# Nanobody variants against a Sphingobacterium iron complex transport protein

The target was the iron complex transport system substrate-binding protein from Sphingobacterium.

Target sequence: MQELPFFSALLNELEERDPERAALLEEEANILIHKLKFVPTEQRPSVLVLSQKEHFRPLVNEQTTDSTVIAGAIPALDKYENPAILIIVQDDPALYGELPSLLQDDVLSRTDAVMNNQIYIVQKSDFGRLPTEFLRDVEICAEIVQPKYFIYGRQGTDWVRFDMA

Starting nanobody, numbered sequentially along the chain: QVQLVESGGGLVQAGGSLRLSCAASGSTFPLLMMGWYRQAPGKQRELVAAILLDGIILYGDFVKGRFTISRGNAKNTVYLQMNSLSVEDTAVYYCAALEDTPENTVPYYWGQGTQVTVSS

A model of the two together, with the target as the first chain:
Amino acid sequence: MQELPFFSALLNELEERDPERAALLEEEANILIHKLKFVPTEQRPSVLVLSQKEHFRPLVNEQTTDSTVIAGAIPALDKYENPAILIIVQDDPALYGELPSLLQDDVLSRTDAVMNNQIYIVQKSDFGRLPTEFLRDVEICAEIVQPKYFIYGRQGTDWVRFDMA
Amino acid sequence: QVQLVESGGGLVQAGGSLRLSCAASGSTFPLLMMGWYRQAPGKQRELVAAILLDGIILYGDFVKGRFTISRGNAKNTVYLQMNSLSVEDTAVYYCAALEDTPENTVPYYWGQGTQVTVSS
Repeated sequence: MQELPFFSALLNELEERDPERAALLEEEANILIHKLKFVPTEQRPSVLVLSQKEHFRPLVNEQTTDSTVIAGAIPALDKYENPAILIIVQDDPALYGELPSLLQDDVLSRTDAVMNNQIYIVQKSDFGRLPTEFLRDVEICAEIVQPKYFIYGRQGTDWVRFDMA
Repeated sequence: QVQLVESGGGLVQAGGSLRLSCAASGSTFPLLMMGWYRQAPGKQRELVAAILLDGIILYGDFVKGRFTISRGNAKNTVYLQMNSLSVEDTAVYYCAALEDTPENTVPYYWGQGTQVTVSS
């Protein structure tokens, strides 16, 4: 059983000021947790989240960590952990001109994510940064990392797959 | 599948100008971006210029106002006007395009490249 410190803190905070929203958040997150409880570890890919806004540094905090875990993946801290999936949070359209240079990085280019063309663009610049968007972050991540189990209809709107042909 | 054909490369003396052209064919869907990258021997491929469907234009830092990207009327052709060329601009210049498919996958295509050689 993994700890979910951001999720727990968010629920506690919401319970005080908006208990109906807290109950809804808890109910929706538990649906994902329950649906994934029988997914074996080898089917939980490691995910690295990078931020265009932060010059492609890892976007690692309690919110992105819990979002990734609830979504059925293993959060990676950096490119040296050989992530199976690379998520890039877009800030602006300049991203598309910057991606080929980023993906030539000596370490990133040798990751499973890049070698297997598992690169995803999240088109929601507040991903991992806005607590009120936590459930949306979880759902985006779940569609990317556990597509057999989750379809929320967010592909095309909130995220796209980048195909380095 | 999108195919990209570059033209306009060649040999030019320092201080000179070249105009590169790239034509995309086989595209079924709008191209979100077309642009130019370059690669000199022993170096990584780097952005020269890109133009997005919404009209946003990007230039690599080394361009410093010397190059201008533009799109043709049909939006499946891009041009790169290269002025004030120097030896450091010698490279293979690649056209690139990004397609907006209904599967919400954004495939990124490359041309074969065109050689630009700047002599002193």

Nothing was tested at the bench; all structures and effects on binding were computed predictions.

## Tyrosine for Leu98, tryptophan for Thr105

With tyrosine in place of Leu98 and tryptophan in place of Thr105, both in CDR3, the first candidate ranked worse than the starting design, which remained the template. Leu98 had nestled against the target's Tyr96 and Phe162, and Thr105 against its Arg161. The mutant could not be placed reliably on the target, so crowding by the larger rings was only a possible explanation.

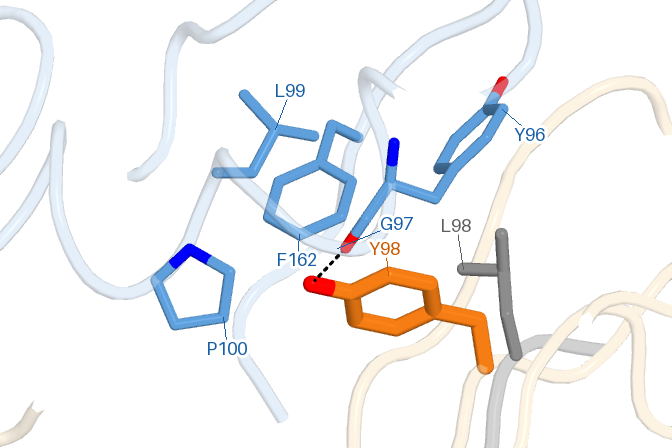
Tyrosine in place of Leu98 near target Tyr96, Pro100 and Phe162, with the old side chain gray, the new one orange and target residues blue. Throughout, dashed lines are the polar contacts of just the one model drawn; some don't hold up in repeat predictions, and the text doesn't count them.

## Aspartate for Glu103, alanine for Tyr108

Computed binding went down with aspartate in place of Glu103 and alanine in place of Tyr108. In the template's CDR3, the Glu103 backbone hydrogen-bonded to target Gln155, while Tyr108 lay against target Pro100 and Phe162 and bonded to the backbones of Tyr96 and Asp163. No dependable complex emerged, but removing that ring seemed the likelier cost.

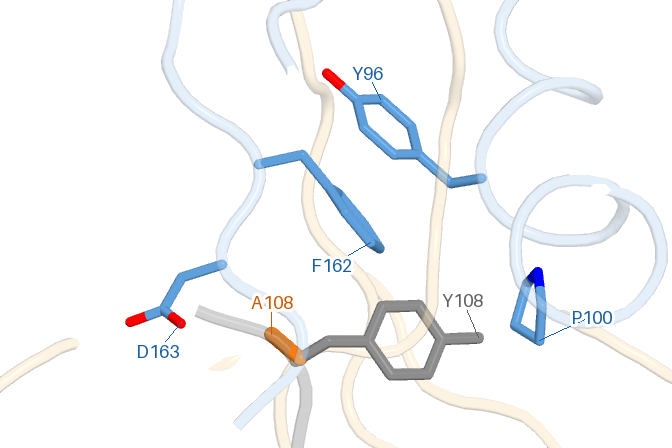
Alanine in place of Tyr108, overlaid on the template's pose, with target Tyr96, Pro100, Phe162 and Asp163.

## Arginine for Glu103

Arginine in place of Glu103 left the ranking about level, and the template was kept. The backbone hydrogen bond to target Gln155 gave way to a glancing contact. Since even a charge reversal made little difference, neither the acid nor that bond appeared important.

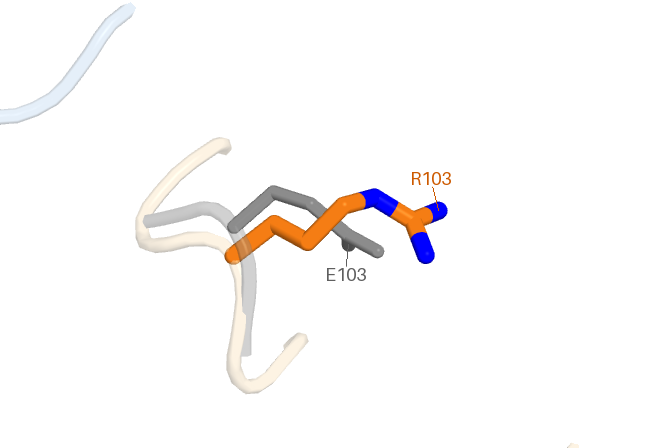
Arginine in place of Glu103, with no target residue near enough to draw.

## Valine for Leu52, isoleucine for Tyr109

The candidate carrying valine in place of Leu52 and isoleucine in place of Tyr109 was inferior by the score. Leu52 in CDR2 had rested on target Pro93, whereas Tyr109 in CDR3 only grazed target Ala165. The shorter valine may have fallen short of the proline, although the binding mode was too uncertain to tell.

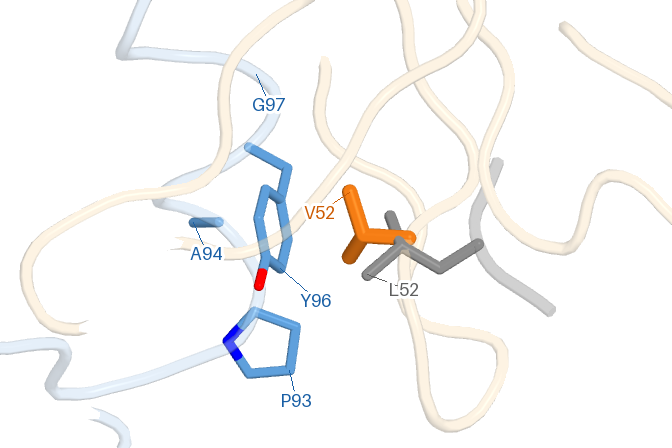
Valine in place of Leu52, overlaid on the template's pose, with target Pro93, Ala94, Tyr96 and Gly97.

## Leucine for Met33, phenylalanine for Tyr108

Leucine in place of Met33 and phenylalanine in place of Tyr108 were predicted to boost binding greatly, and this candidate became the template. In CDR1, Met33 had only brushed target Tyr96; Leu33 packed against it, as did the neighbouring Leu32.

Lacking a hydroxyl, Phe108 gave up the hydrogen bond to the backbone of target Tyr96. It kept its contacts with the target's Pro100, Phe162 and Asp163, reached Met164, and added a main-chain hydrogen bond with Ala165. A wholly nonpolar ring may have settled better into this hydrophobic patch, but the contributions of the two mutations could not be separated.

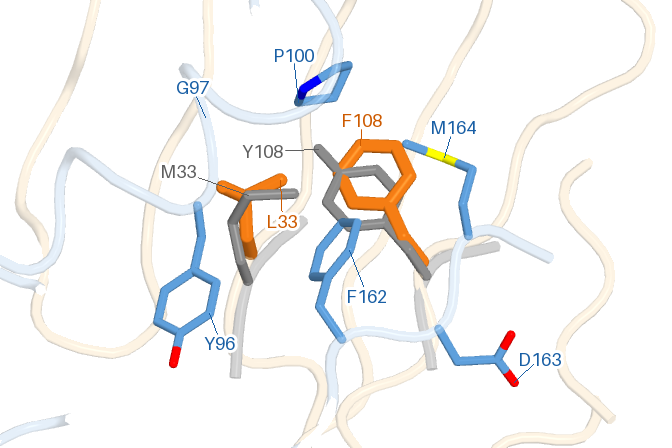
Phenylalanine in place of Tyr108 and leucine in place of Met33, with target Tyr96, Pro100, Phe162 and Met164.

## Glutamine for Leu52

Glutamine in place of Leu52 sent computed binding sharply down. Leucine had covered target Pro93, and without it the model found no convincing arrangement. A proline ring offers an amide little beyond a hydrocarbon face, so this single mutation suggested a need for nonpolar packing here.

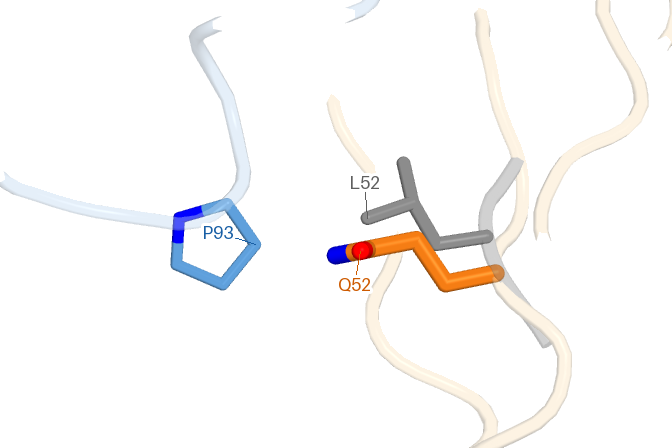
Glutamine in place of Leu52, beside target Pro93.

## Threonine for Leu32 and Ile56

The modelled interface deteriorated with threonine in place of both Leu32 and Ile56. Leu32 had leaned on target Tyr96, and Ile56 in CDR2 on target Pro93. Neither of the smaller, more polar threonines held a lasting contact, and either mutation could have caused the decline.

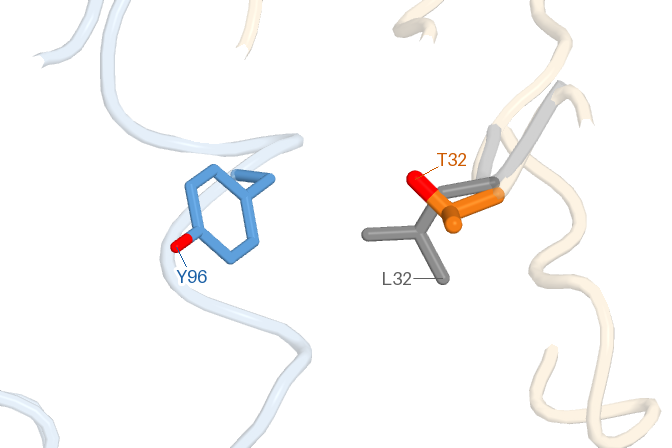
Threonine in place of Leu32, with target Tyr96.

## Valine for Leu33, lysine for Phe108

Valine in place of Leu33, together with lysine in place of Phe108, ranked far worse. The template's leucine met target Tyr96, and its phenylalanine sat among target Pro100, Phe162 and Met164. The new geometry was unreliable, but burying a charge among those nonpolar groups would probably be costly, and valine may also have lacked reach.

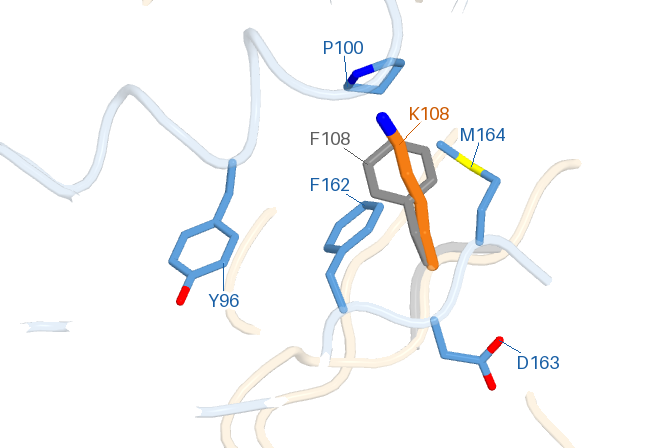
Lysine in place of Phe108, overlaid on the template's pose, with target Pro100, Phe162 and Met164.

## Alanine for Asn104, valine for Tyr109

Alanine in place of Asn104 and valine in place of Tyr109 were predicted to diminish binding severely. Asn104 had fitted against target Gln155 and Gly156 while pairing its backbone with Arg161, and in this template Tyr109 rested on target Ala165. Alanine can make the same backbone bond, so the asparagine side chain may have mattered for packing or loop shape. There was no trustworthy structure in which to check this.

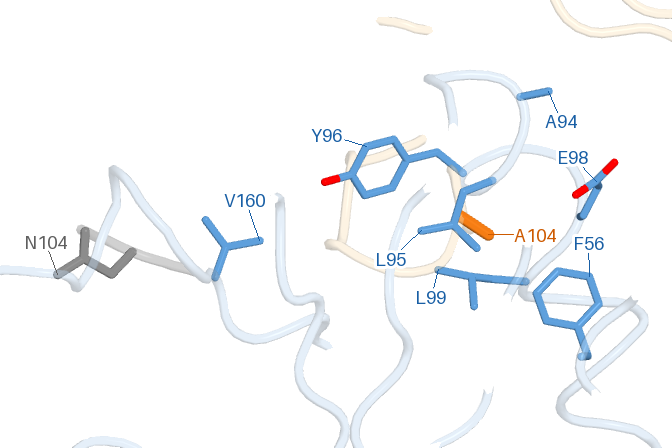
Alanine in place of Asn104, overlaid on the template's pose, with target residues including Phe56, Tyr96 and Val160.

## Valine for Ile56, tyrosine for Thr105

Computed binding fell steeply with valine in place of Ile56 and tyrosine in place of Thr105. In the template, Ile56 contacted target Pro93 and Thr105 lay against target Asp163. The candidate had no well-defined position on the target. As with the earlier tryptophan, a large ring at binder position 105 was suspect, though neither was tried alone.

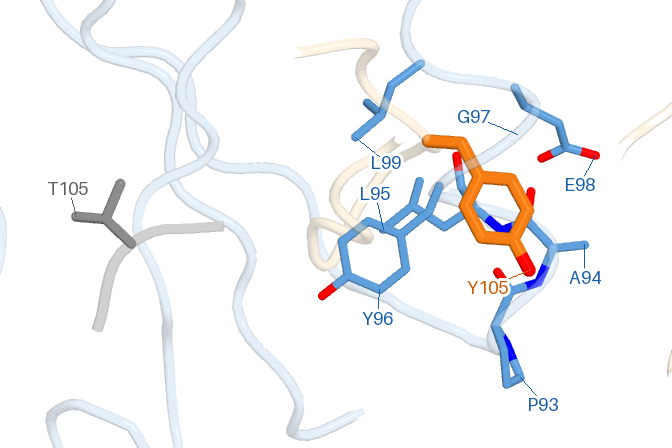
Tyrosine in place of Thr105, overlaid on the template's pose, with target residues Pro93 through Leu99.

## Leucine for Ile56, threonine for Val106

With leucine in place of Ile56 and threonine in place of Val106, the candidate was far inferior by the score. Leu56 merely skimmed target Pro93 and Ala94, loosening the contact with the proline. Thr106 preserved the main-chain pairing with target Arg161 and Asp163 and added a bond to the Arg161 backbone, but lost valine's packing against target Val160 and Phe162. Threonine is about the size of valine, so its polarity may have been the difficulty, with the extra bond a poor exchange for hydrophobic contact.

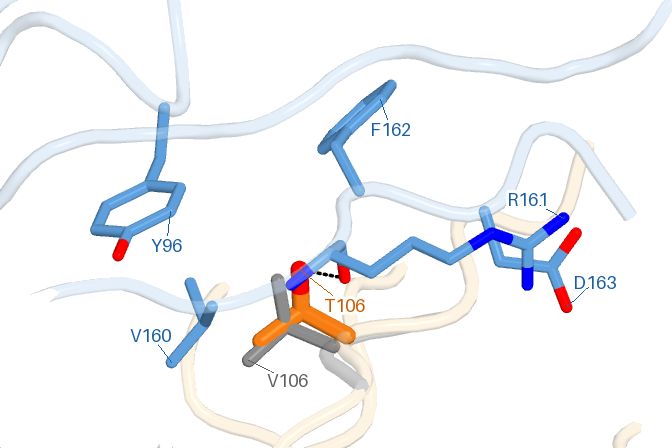
Threonine in place of Val106, with target Tyr96 and Val160 through Asp163.

## Isoleucine for Pro107

The modelled interface improved with isoleucine in place of Pro107, making this the new template. Proline had scarcely reached target Asp163, whereas isoleucine lay against both Asp163 and Ala165. Elsewhere, the backbone of binder Asn104 gained a bond to target Gln155, and binder Leu32 slipped off target Tyr96. Beta-branched residues favor an extended backbone, which plausibly suited a CDR3 running alongside the target's strand.

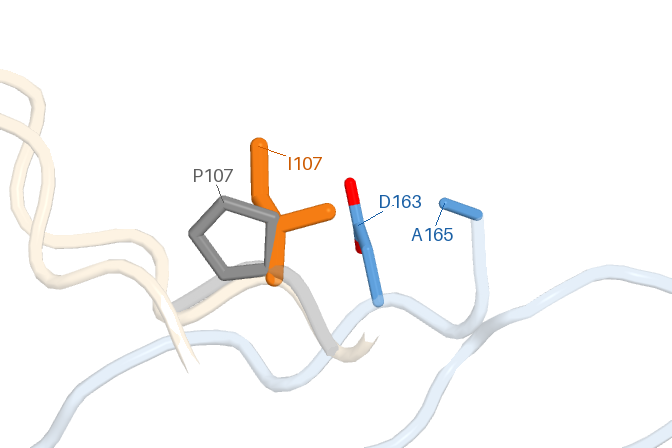
Isoleucine in place of Pro107, with target Asp163 and Ala165.

## Tyrosine for Leu58 and Ile107

Tyrosine in place of both Leu58 and Ile107 ranked far worse. The rings kept the old partners: target Ala94 for position 58 in CDR2, and target Asp163 and Ala165 for position 107. Framework Tyr37 gained contact with target Gly97, and framework Arg45 a backbone bond to target Ser101, but binder Ile56 left target Pro93 and binder Asn104 lost its bond to target Gln155. The nanobody may have shifted, though these exchanges did not explain so large a drop.

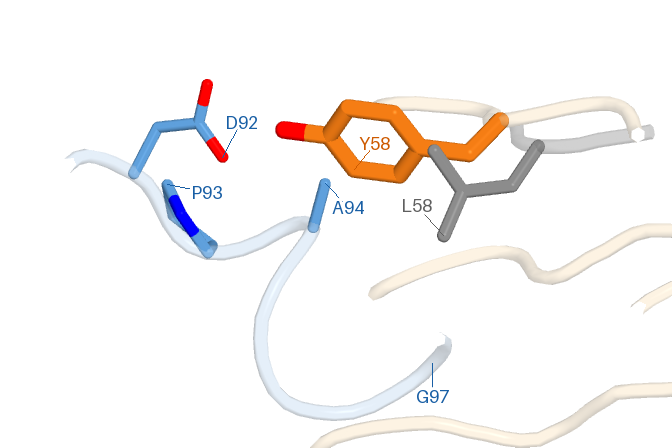
Tyrosine in place of Leu58, with target Asp92, Pro93, Ala94 and Gly97.

## Asparagine for Leu33, tryptophan for Ile56

The modelled interface deteriorated badly with asparagine in place of Leu33 and tryptophan in place of Ile56. Trp56 still met target Pro93, but Asn33 let go of target Tyr96, which binder Val106 now touched. Binder Leu98 also parted from target Phe162, and binder Glu103 lost its bond to target Gln155. Losing the nonpolar contact at position 33 was a plausible cause, although tryptophan's bulk could have contributed.

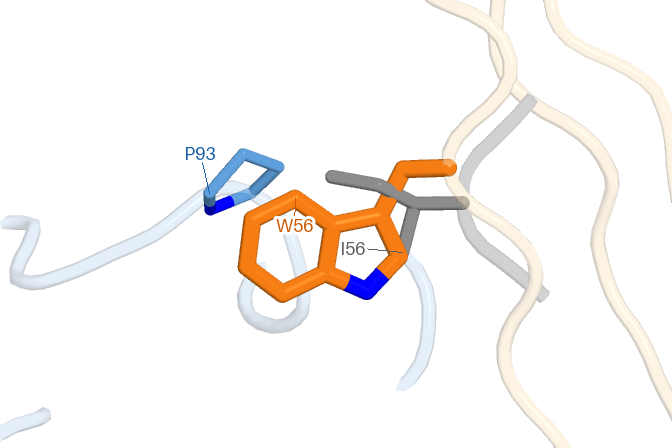
Tryptophan in place of Ile56, beside target Pro93.

## Aspartate for Glu103, valine for Tyr109

Computed binding was essentially unchanged with aspartate in place of Glu103 and valine in place of Tyr109, so the template stood. Asp103 retained the backbone bond to target Gln155, while Val109 made only marginal contact with target Ala165. Binder Ile56 and Ile107 came away from target Pro93 and Ala165, respectively. Both mutations had appeared in earlier pairs, and their tolerance here pointed toward the alanines at 108 and 104 as the harmful partners.

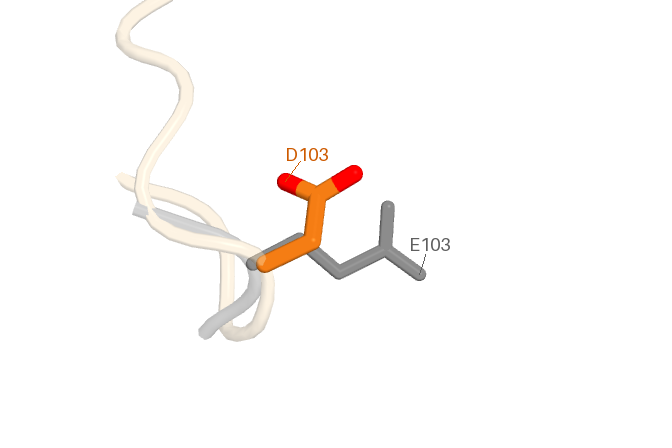
Aspartate in place of Glu103, with no target residue within drawing range.

## Leucine for Met34, glycine for Ile56

Leucine in place of Met34, combined with glycine in place of Ile56, was superior by the score, and both passed into the template. Neither methionine nor leucine at position 34 engaged the target steadily, and glycine abandoned target Pro93. Binder Leu32 returned to target Tyr96, while binder Glu103 lost its bond to target Gln155. Direct contacts at the mutated sites did not explain the gain; a repacked core beneath CDR1 or an easier CDR2 turn might have.

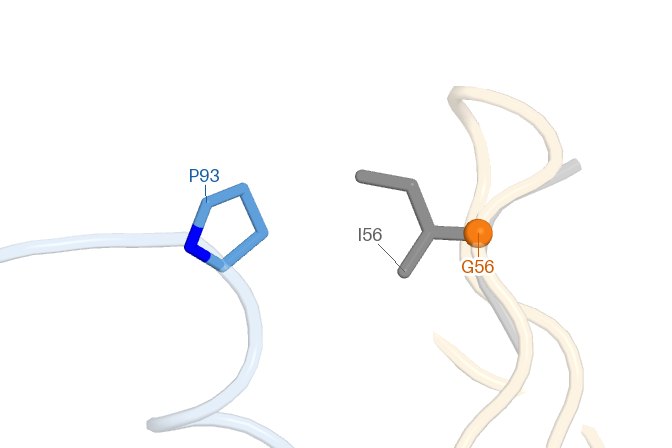
Glycine in place of Ile56, with target Pro93.

## Phenylalanine for Tyr109

Phenylalanine in place of Tyr109 ranked about the same and was not carried forward. Either ring lay against target Ala165, suggesting that the hydroxyl added little.

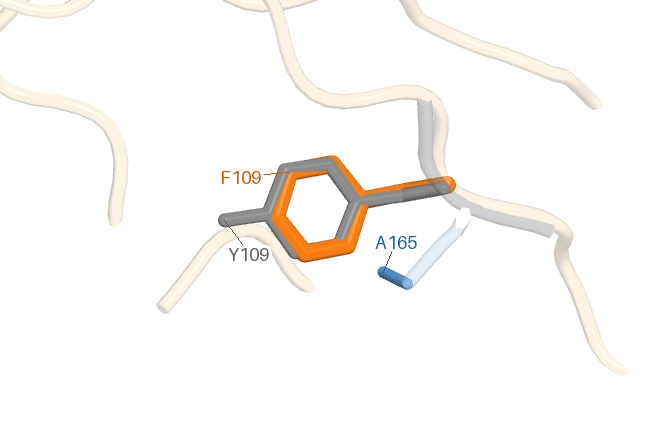
Phenylalanine in place of Tyr109, beside target Ala165.

## The final design and what the predictions favored

The best design carried Leu33, Leu34, Gly56, Ile107 and Phe108. It ranked far better than the start, and its interface was predicted with confidence.

Final sequence: QVQLVESGGGLVQAGGSLRLSCAASGSTFPLLLLGWYRQAPGKQRELVAAILLDGGILYGDFVKGRFTISRGNAKNTVYLQMNSLSVEDTAVYYCAALEDTPENTVIFYWGQGTQVTVSS

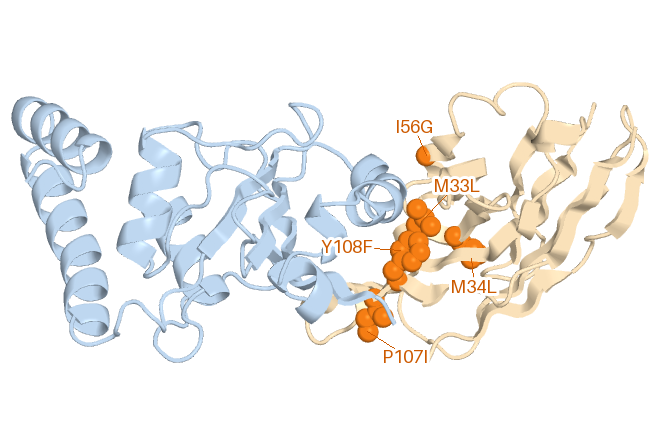
The whole final complex, with the target pale blue, the binder pale orange and side chains that differ from the start as orange spheres.

The predictions favored a CDR3 that paired its backbone with the target's Arg161, Asp163 and Ala165, through binder Asn104, Val106 and Phe108. Nonpolar side chains accompanied that pairing: valine at 106 against target Val160 and Phe162, isoleucine rather than proline at 107, and phenylalanine at 108 among target Pro100, Phe162 and Met164.

Along the target's helical surface, they favored leucines, with binder positions 32, 33 and 98 on Tyr96, 52 on Pro93 and 58 on Ala94. Framework Tyr37 and Trp110 covered target Pro100, and framework Gln44 and Arg45 bonded to target Gln104, though none of these was varied. Binder positions 103 and 109 tolerated change, and 56 needed no side chain, at least alongside Leu34.

The clearest thing to avoid was a polar residue in place of binder Leu52. Paired mutations also argued, less directly, against polar or charged groups at 32, 33, 106 and 108, alanine at 104 or 108, and large aromatic rings at 58, 98, 105 and 107.